Scientist: The target is a nuclear transport factor 2 family protein from a Chloroflexota bacterium: MPTDEELITSVVRDYYEGWYDADTDRMERALHADLVKRSSARDQGATLSFITKQQMVEYTGKGEGKEDGADRALDIDIQDLSGSIASVTVRTPVYDEYLHLVRTPDGWKIANALFRPLRTG

The starting nanobody, numbered sequentially along its chain, is: EVQLVESGGGLVQAGGSLRLSCVASGITSLMPFMAWYRQPPGNERDWVATIGNDNTDYADSVKGRFTVSRDNAKNTLYLQMNSLEPEDTATYYCWDEFLNIWGQGTLVTVSS

The two are predicted to dock like this:
Amino acid sequence: MPTDEELITSVVRDYYEGWYDADTDRMERALHADLVKRSSARDQGATLSFITKQQMVEYTGKGEGKEDGADRALDIDIQDLSGSIASVTVRTPVYDEYLHLVRTPDGWKIANALFRPLRTG
Amino acid sequence: EVQLVESGGGLVQAGGSLRLSCVASGITSLMPFMAWYRQPPGNERDWVATIGNDNTDYADSVKGRFTVSRDNAKNTLYLQMNSLEPEDTATYYCWDEFLNIWGQGTLVTVSS
């Protein structure tokens, strides 16, 4: 039986690898229907975008995140697991992202995402 | 390869108007979060305007004079600049926050 930590990690990998591979099925199953994904603008949060599950799946299918190189590197760190919710930090060469996951009848799903771009190169 | 290319800069008299364009290539659509920045001569790059899903925001110095907009069918971000002042002189850059890429810039010079 997989642990909750293993299941959460698998969901986060579906999210990132789905994005990198243009795999809409993996993206779809990783995200809660009510996902809110936000970014911190370079001006330190004066304006926050939001991105919905529908948009993430659409952008994934269009190949907007396609990546086959070193920028696929993925450091997943579960910060806390409290019953039916979890907090995860993800680091890549191109951005940092903080995730909140929730356990649902259909498995763990990403409910909130907050990310910022990193200065690359 | 994804690229952003700004255009529409030039020399304009104070009180005049310009419309800048930023065309994205190498992707099929603009990402939800785009911005304009500017770099005055000898200064750091300053935020000008941001456009997100259904909202826009502006630096206080340009509010009411500048309007950011987008045309997703053309993969183009616009900055309409009205009532230009000499202090608006700068190289203007567009930025795609999600992909973290910048254009090469377009120079705007406002003469008095």

Colleague: All structures and binding effects here are predicted by computation, not measured in a laboratory.

Scientist: What happens to binding when the binder carries S29G and E97D?

Colleague: It is predicted to deteriorate, so the starting design stays the baseline. There, Ser29 in CDR1 hydrogen-bonds to target Glu64, and Glu97 in CDR3 to target Ser39. Glycine has no hydroxyl and aspartate has less reach, so either could cost a bond. The variant has no reliable pose to show which.

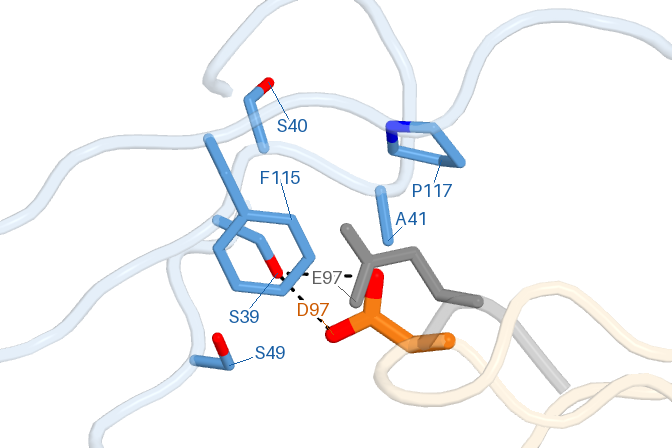
E97D near target Ser39 and Pro117, with the old side chain gray, the new one orange and target residues blue. Only one of the repeated predictions is pictured each time, with dashes for its possible hydrogen bonds; the text counts only contacts that most of the models share.

Scientist: Is the variant with F33H and D57T an improvement or a regression?

Colleague: A predicted regression. Binder Phe33 in CDR1 rests against target Ser49, while Asp57 in CDR2 only grazes target Ala46 and Thr47. A smaller, more polar ring may fit less well, but the new contacts are uncertain.

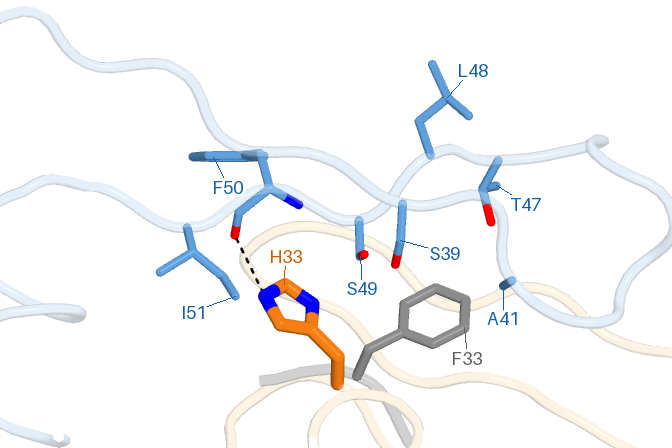
F33H near target Ser39, Ser49 and Ile51.

Scientist: How would you characterise P32L with W95Q?

Colleague: Impaired binding is expected. Binder Pro32 in CDR1 lies against target Tyr59, and Trp95 in CDR3 against target Pro117. The variant gives up both rings, perhaps losing loop rigidity and nonpolar surface, and its position on the target is unclear.

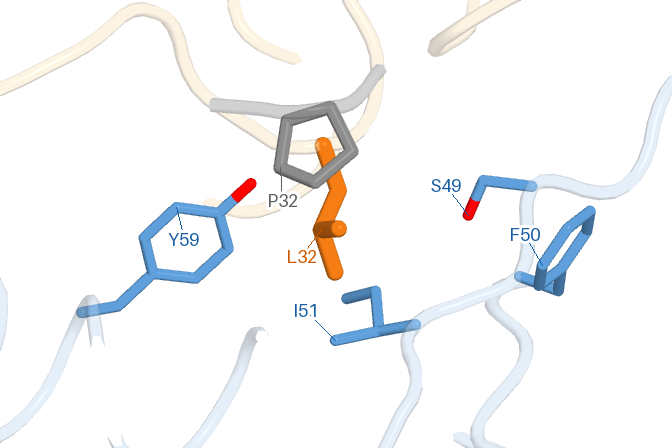
P32L laid onto the earlier design's pose, near target Ile51 and Tyr59.

Scientist: Are D57L and F98Q likely to strengthen binding?

Colleague: No, they are predicted to weaken it. Binder Asp57 makes little contact, but Phe98 in CDR3 nestles among target Trp19, Lys37, Ile51, Met56 and Phe115. Glutamine seems ill suited to that largely hydrophobic pocket, though the paired change and unsettled pose leave this an inference.

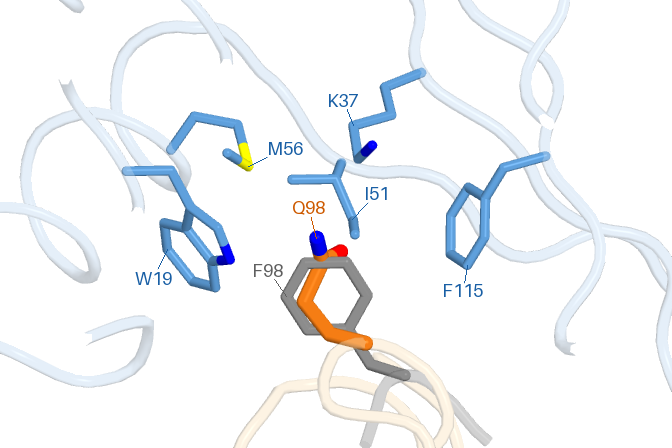
F98Q near target Trp19, Ile51, Met56 and Phe115.

Scientist: How should S29A with L99D rank against the baseline?

Colleague: Below it in predicted binding. Alanine removes the binder Ser29 hydroxyl that bonds to target Glu64, and Leu99 in CDR3 brushes the same glutamate. Aspartate there could repel it, although no dependable pose confirms this.

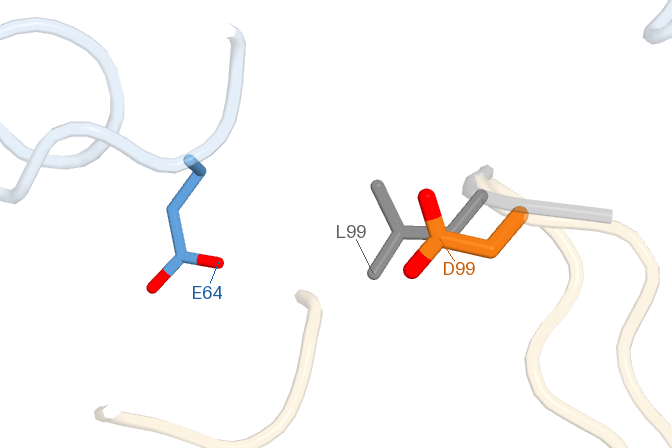
L99D near target Glu64.

Scientist: Are T50N and N100P favourable or unfavourable?

Colleague: Favourable, by the prediction, and the pair becomes the baseline. In the binder's CDR2, Thr50 has no steady contact, whereas Asn50 meets target Thr47. In CDR3, Asn100 touches target Pro117, and Pro100 extends that to Val94 and Tyr95. Binder Trp102 also gains a hydrogen bond to the backbone of target Thr120. Proline plausibly suits this nonpolar patch and stiffens the loop, but neither substitution is tested alone.

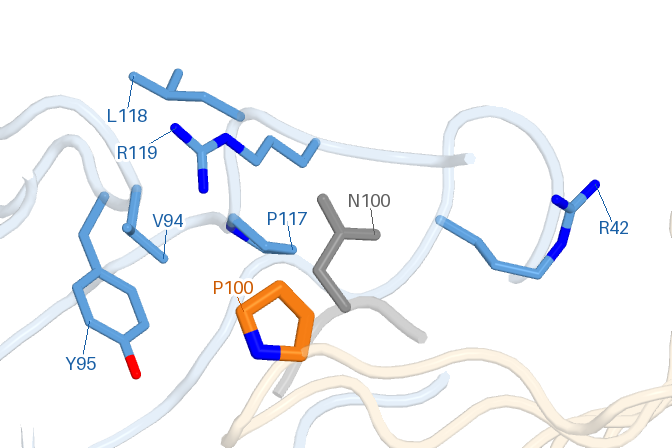
N100P near target Val94, Tyr95 and Pro117.

Scientist: What happens with P32A and F98P?

Colleague: Predicted binding deteriorates sharply. Binder Pro32 now contacts target Ile51 and Tyr59, while Phe98 fills its pocket and hydrogen-bonds through its backbone to target Tyr95. Proline has neither an aromatic ring nor a backbone NH, and alanine offers less surface. Either could matter, and the variant cannot be placed reliably.

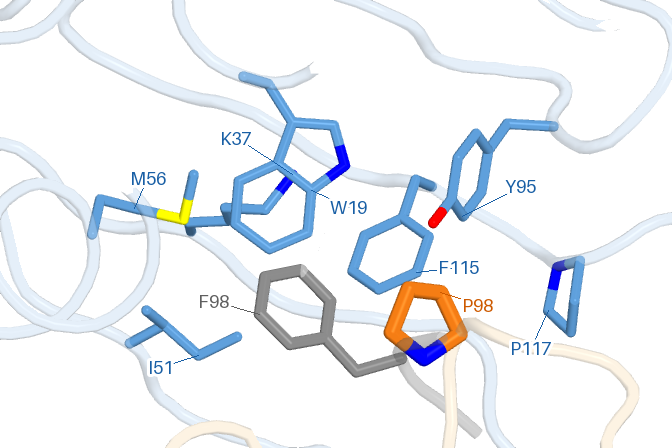
F98P laid onto the earlier design's pose, near target Trp19, Tyr95 and Phe115.

Scientist: Is P32M with N53I an improvement or a regression?

Colleague: A large predicted regression. Binder Asn53 in CDR2 lies against target Phe50 and hydrogen-bonds to its backbone, which an isoleucine side chain cannot do. Methionine also replaces the rigid binder Pro32 beside target Ile51 and Tyr59. The resulting contacts are unresolved.

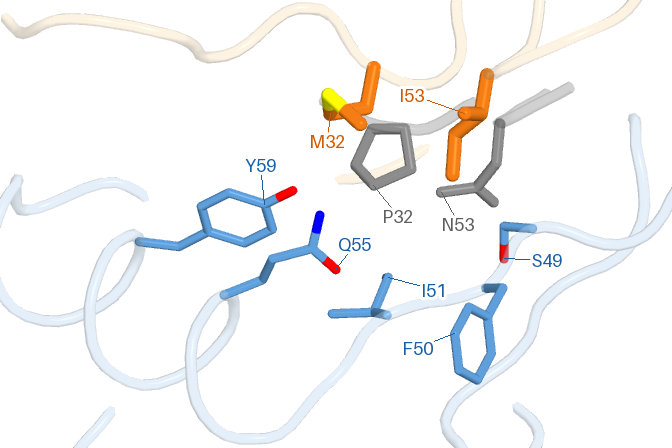
P32M and N53I near target Phe50, Ile51 and Tyr59.

Scientist: Characterise the outcome of M31N with N53L.

Colleague: Badly impaired binding is predicted, with no trustworthy pose. Binder Met31 in CDR1 touches target Tyr59 and Glu64, and asparagine is shorter and more polar. Leucine, like isoleucine, cannot supply the binder's side-chain bond to the target Phe50 backbone, a possible cost shared with the previous round.

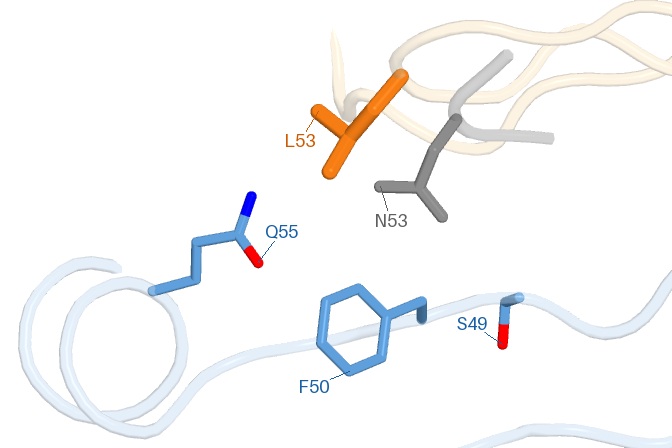
N53L near target Ser49 and Phe50.

Scientist: Is N50E with P100Y likely to strengthen binding?

Colleague: No, it is expected to weaken it greatly. The binder gains a charge where Asn50 meets target Thr47, and a bulky ring where Pro100 fits against target Val94, Tyr95 and Pro117. Crowding or a looser loop could be responsible, but the pose is too uncertain to tell.

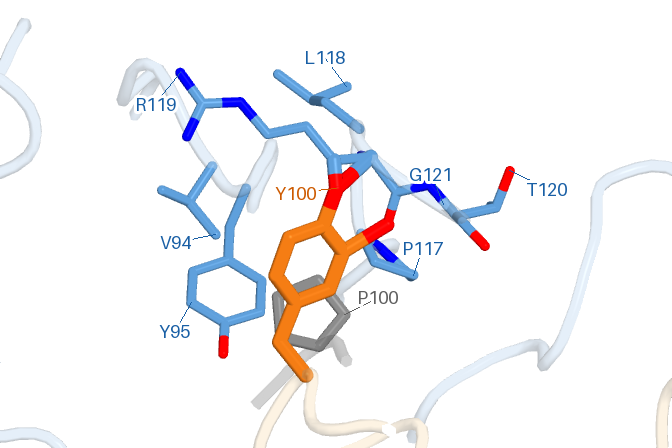
P100Y near target Val94, Tyr95 and Pro117.

Scientist: Where does S29R with N55L rank?

Colleague: Below the baseline in the prediction. Binder Ser29 now only skims target Tyr59, Lys62 and Glu64, and Asn55 in CDR2 skims target Thr47 and Leu48. These faint contacts do not explain the drop, and the variant offers no firm pose.

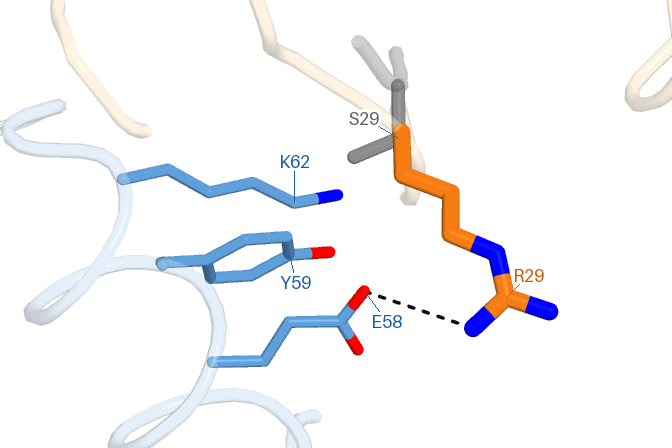
S29R near target Glu58, Tyr59 and Lys62.

Scientist: Is F33Y with N53Q favourable or unfavourable?

Colleague: Computed to be unfavourable. Binder Phe33 sits against target Ala41, Thr47 and Ser49, where an added hydroxyl may lack room. Glutamine keeps the amide of binder Asn53 but lengthens its reach, possibly misaligning the bond to target Phe50. Without a settled pose, both ideas are tentative.

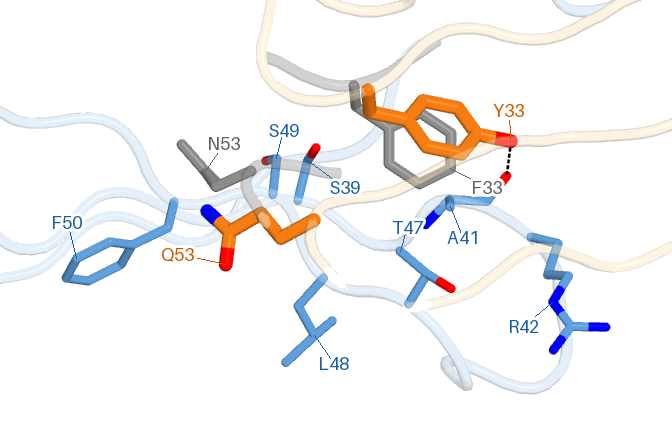
F33Y and N53Q near target Ala41, Thr47, Ser49 and Phe50.

Scientist: What do E97V and F98D do to binding?

Colleague: They are predicted to make it much worse. Binder Glu97 lies against target Ser39 and Pro117, and valine removes its polar end. Aspartate in place of binder Phe98 would bring a charge into the hydrophobic pocket. That seems costly, though the variant's contacts cannot be established.

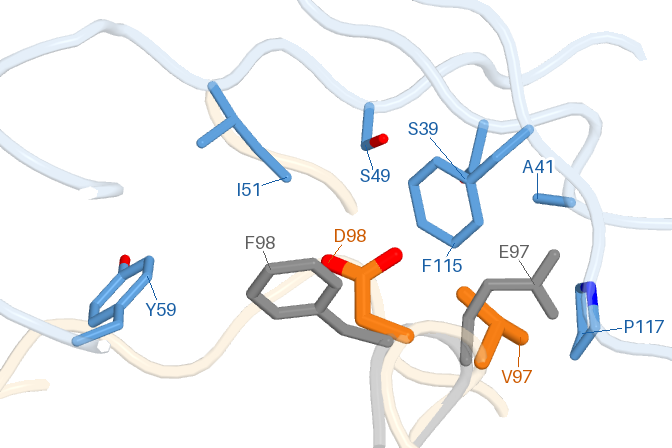
F98D and E97V laid onto the earlier design's pose, near target Ser39, Ile51 and Phe115.

Scientist: Is G52L with D57Y an improvement or a regression?

Colleague: A steep regression in modelled binding, with no clear pose. In the binder's CDR2, Gly52 lightly touches target Thr47, and Asp57 now hydrogen-bonds to the backbone of target Ala46. Larger side chains might crowd this target loop and break that bond.

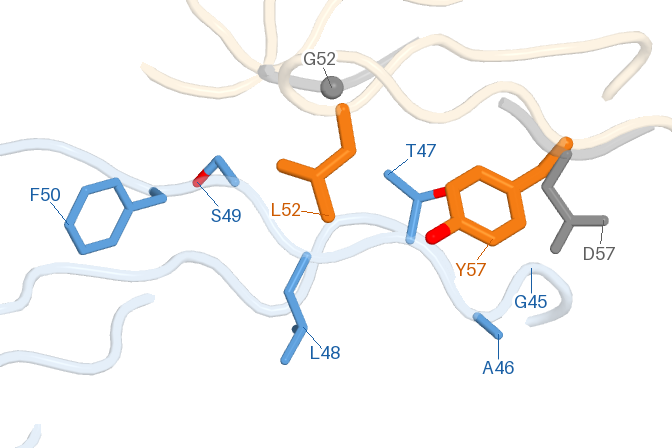
D57Y and G52L near target Ala46, Thr47 and Leu48.

Scientist: How would you characterise T28S with E97N?

Colleague: Improved binding is predicted, so both join the baseline. Binder Thr28 in CDR1 touches and hydrogen-bonds to target Lys62, whereas Ser28 merely brushes target Glu64. Replacing Glu97, binder Asn97 keeps the target Pro117 contact and bonds to the target Ser40 backbone. Binder Phe33 also reaches Ser40, and binder Tyr37 gains contact and a hydrogen bond with target Asp43. A neutral amide can donate hydrogen bonds, unlike the charged aspartate or valine tried at 97, which may help, though Ser28 could contribute too.

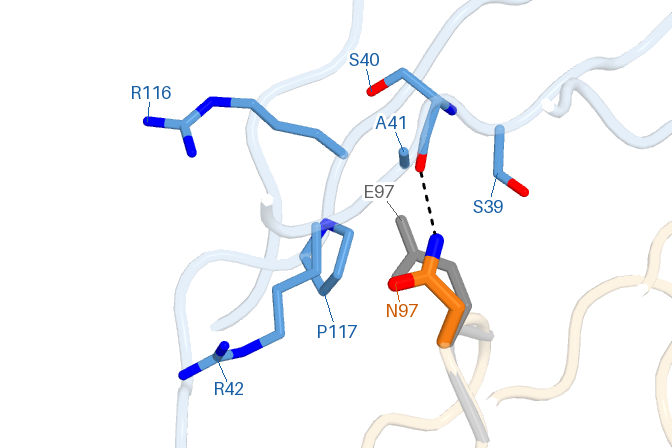
E97N near target Ser39, Ser40 and Pro117.

Scientist: Is N50S with L99H likely to strengthen binding?

Colleague: Yes, that is the prediction, and both are kept. Binder Leu99 leans against target Glu64, while His99 hydrogen-bonds to it and preserves the backbone bond to target Tyr95. A donor plausibly suits that acid better than leucine or aspartate. Binder Asn50 touches target Thr47 and by now bonds to the target Gln44 backbone, whereas Ser50 only grazes target Ala41 and Arg42.

CDR1 contacts shift too. Binder Pro32 gains a backbone bond to target Ser49, Phe33 trades target Ala41 and Thr47 for Phe50 and Ile51, and Met31 leaves target Glu64. The gain belongs to the pair.

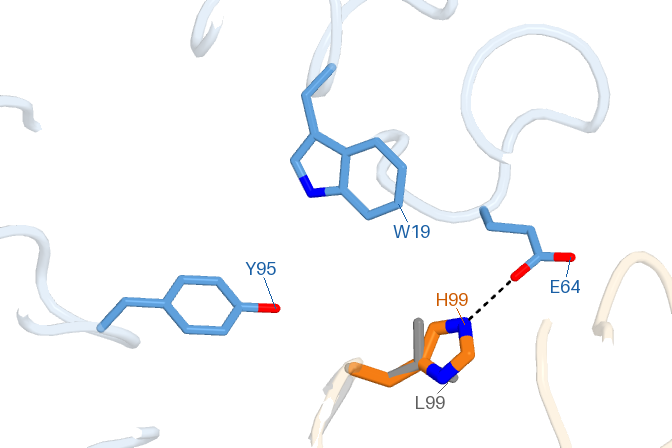
L99H near target Trp19, Glu64 and Tyr95.

Scientist: Which design is best overall?

Colleague: This last baseline, carrying T28S, T50S, E97N, L99H and N100P. Its predicted binding is far better than the start's, with moderate confidence in the interface.

Its sequence is: EVQLVESGGGLVQAGGSLRLSCVASGISSLMPFMAWYRQPPGNERDWVASIGNDNTDYADSVKGRFTVSRDNAKNTLYLQMNSLEPEDTATYYCWDNFHPIWGQGTLVTVSS

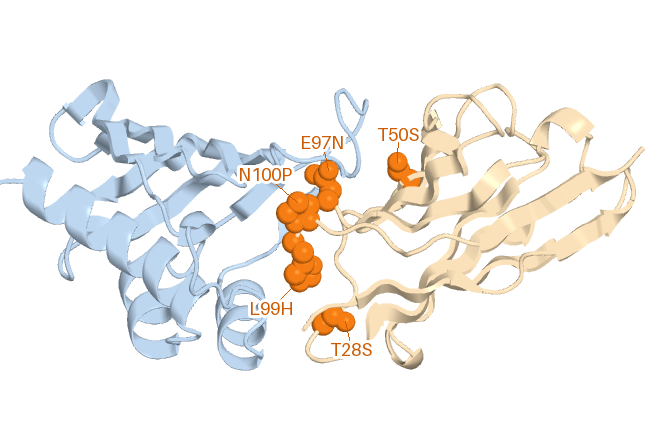
The final complex, with the target pale blue, the binder pale orange and side chains that differ from the start as orange spheres.

Scientist: What does this target want from a binder?

Colleague: The predictions favour nonpolar rings at the core. Binder Phe98 occupies the pocket of target Trp19, Ile51, Met56, Tyr59 and Phe115, and binder Phe33 lies among target residues 38 to 40, 49 to 51 and Phe115. Binder Pro32 meets target Ile51, and Pro100 meets target Val94, Tyr95 and Pro117.

Around them, the predictions favour well-placed hydrogen-bonding side chains: binder Asn53 for the target Phe50 backbone, Asn97 for target Ser39 and Ser40, His99 for target Glu64, and Trp102 for the target Thr120 backbone.

They disfavour replacing binder Phe98, Phe33, Asn53 or either of those prolines, adding acids at binder positions 50 or 99, and adding bulk at 52 and 57. Since every substitution comes with a partner, these preferences remain inferences.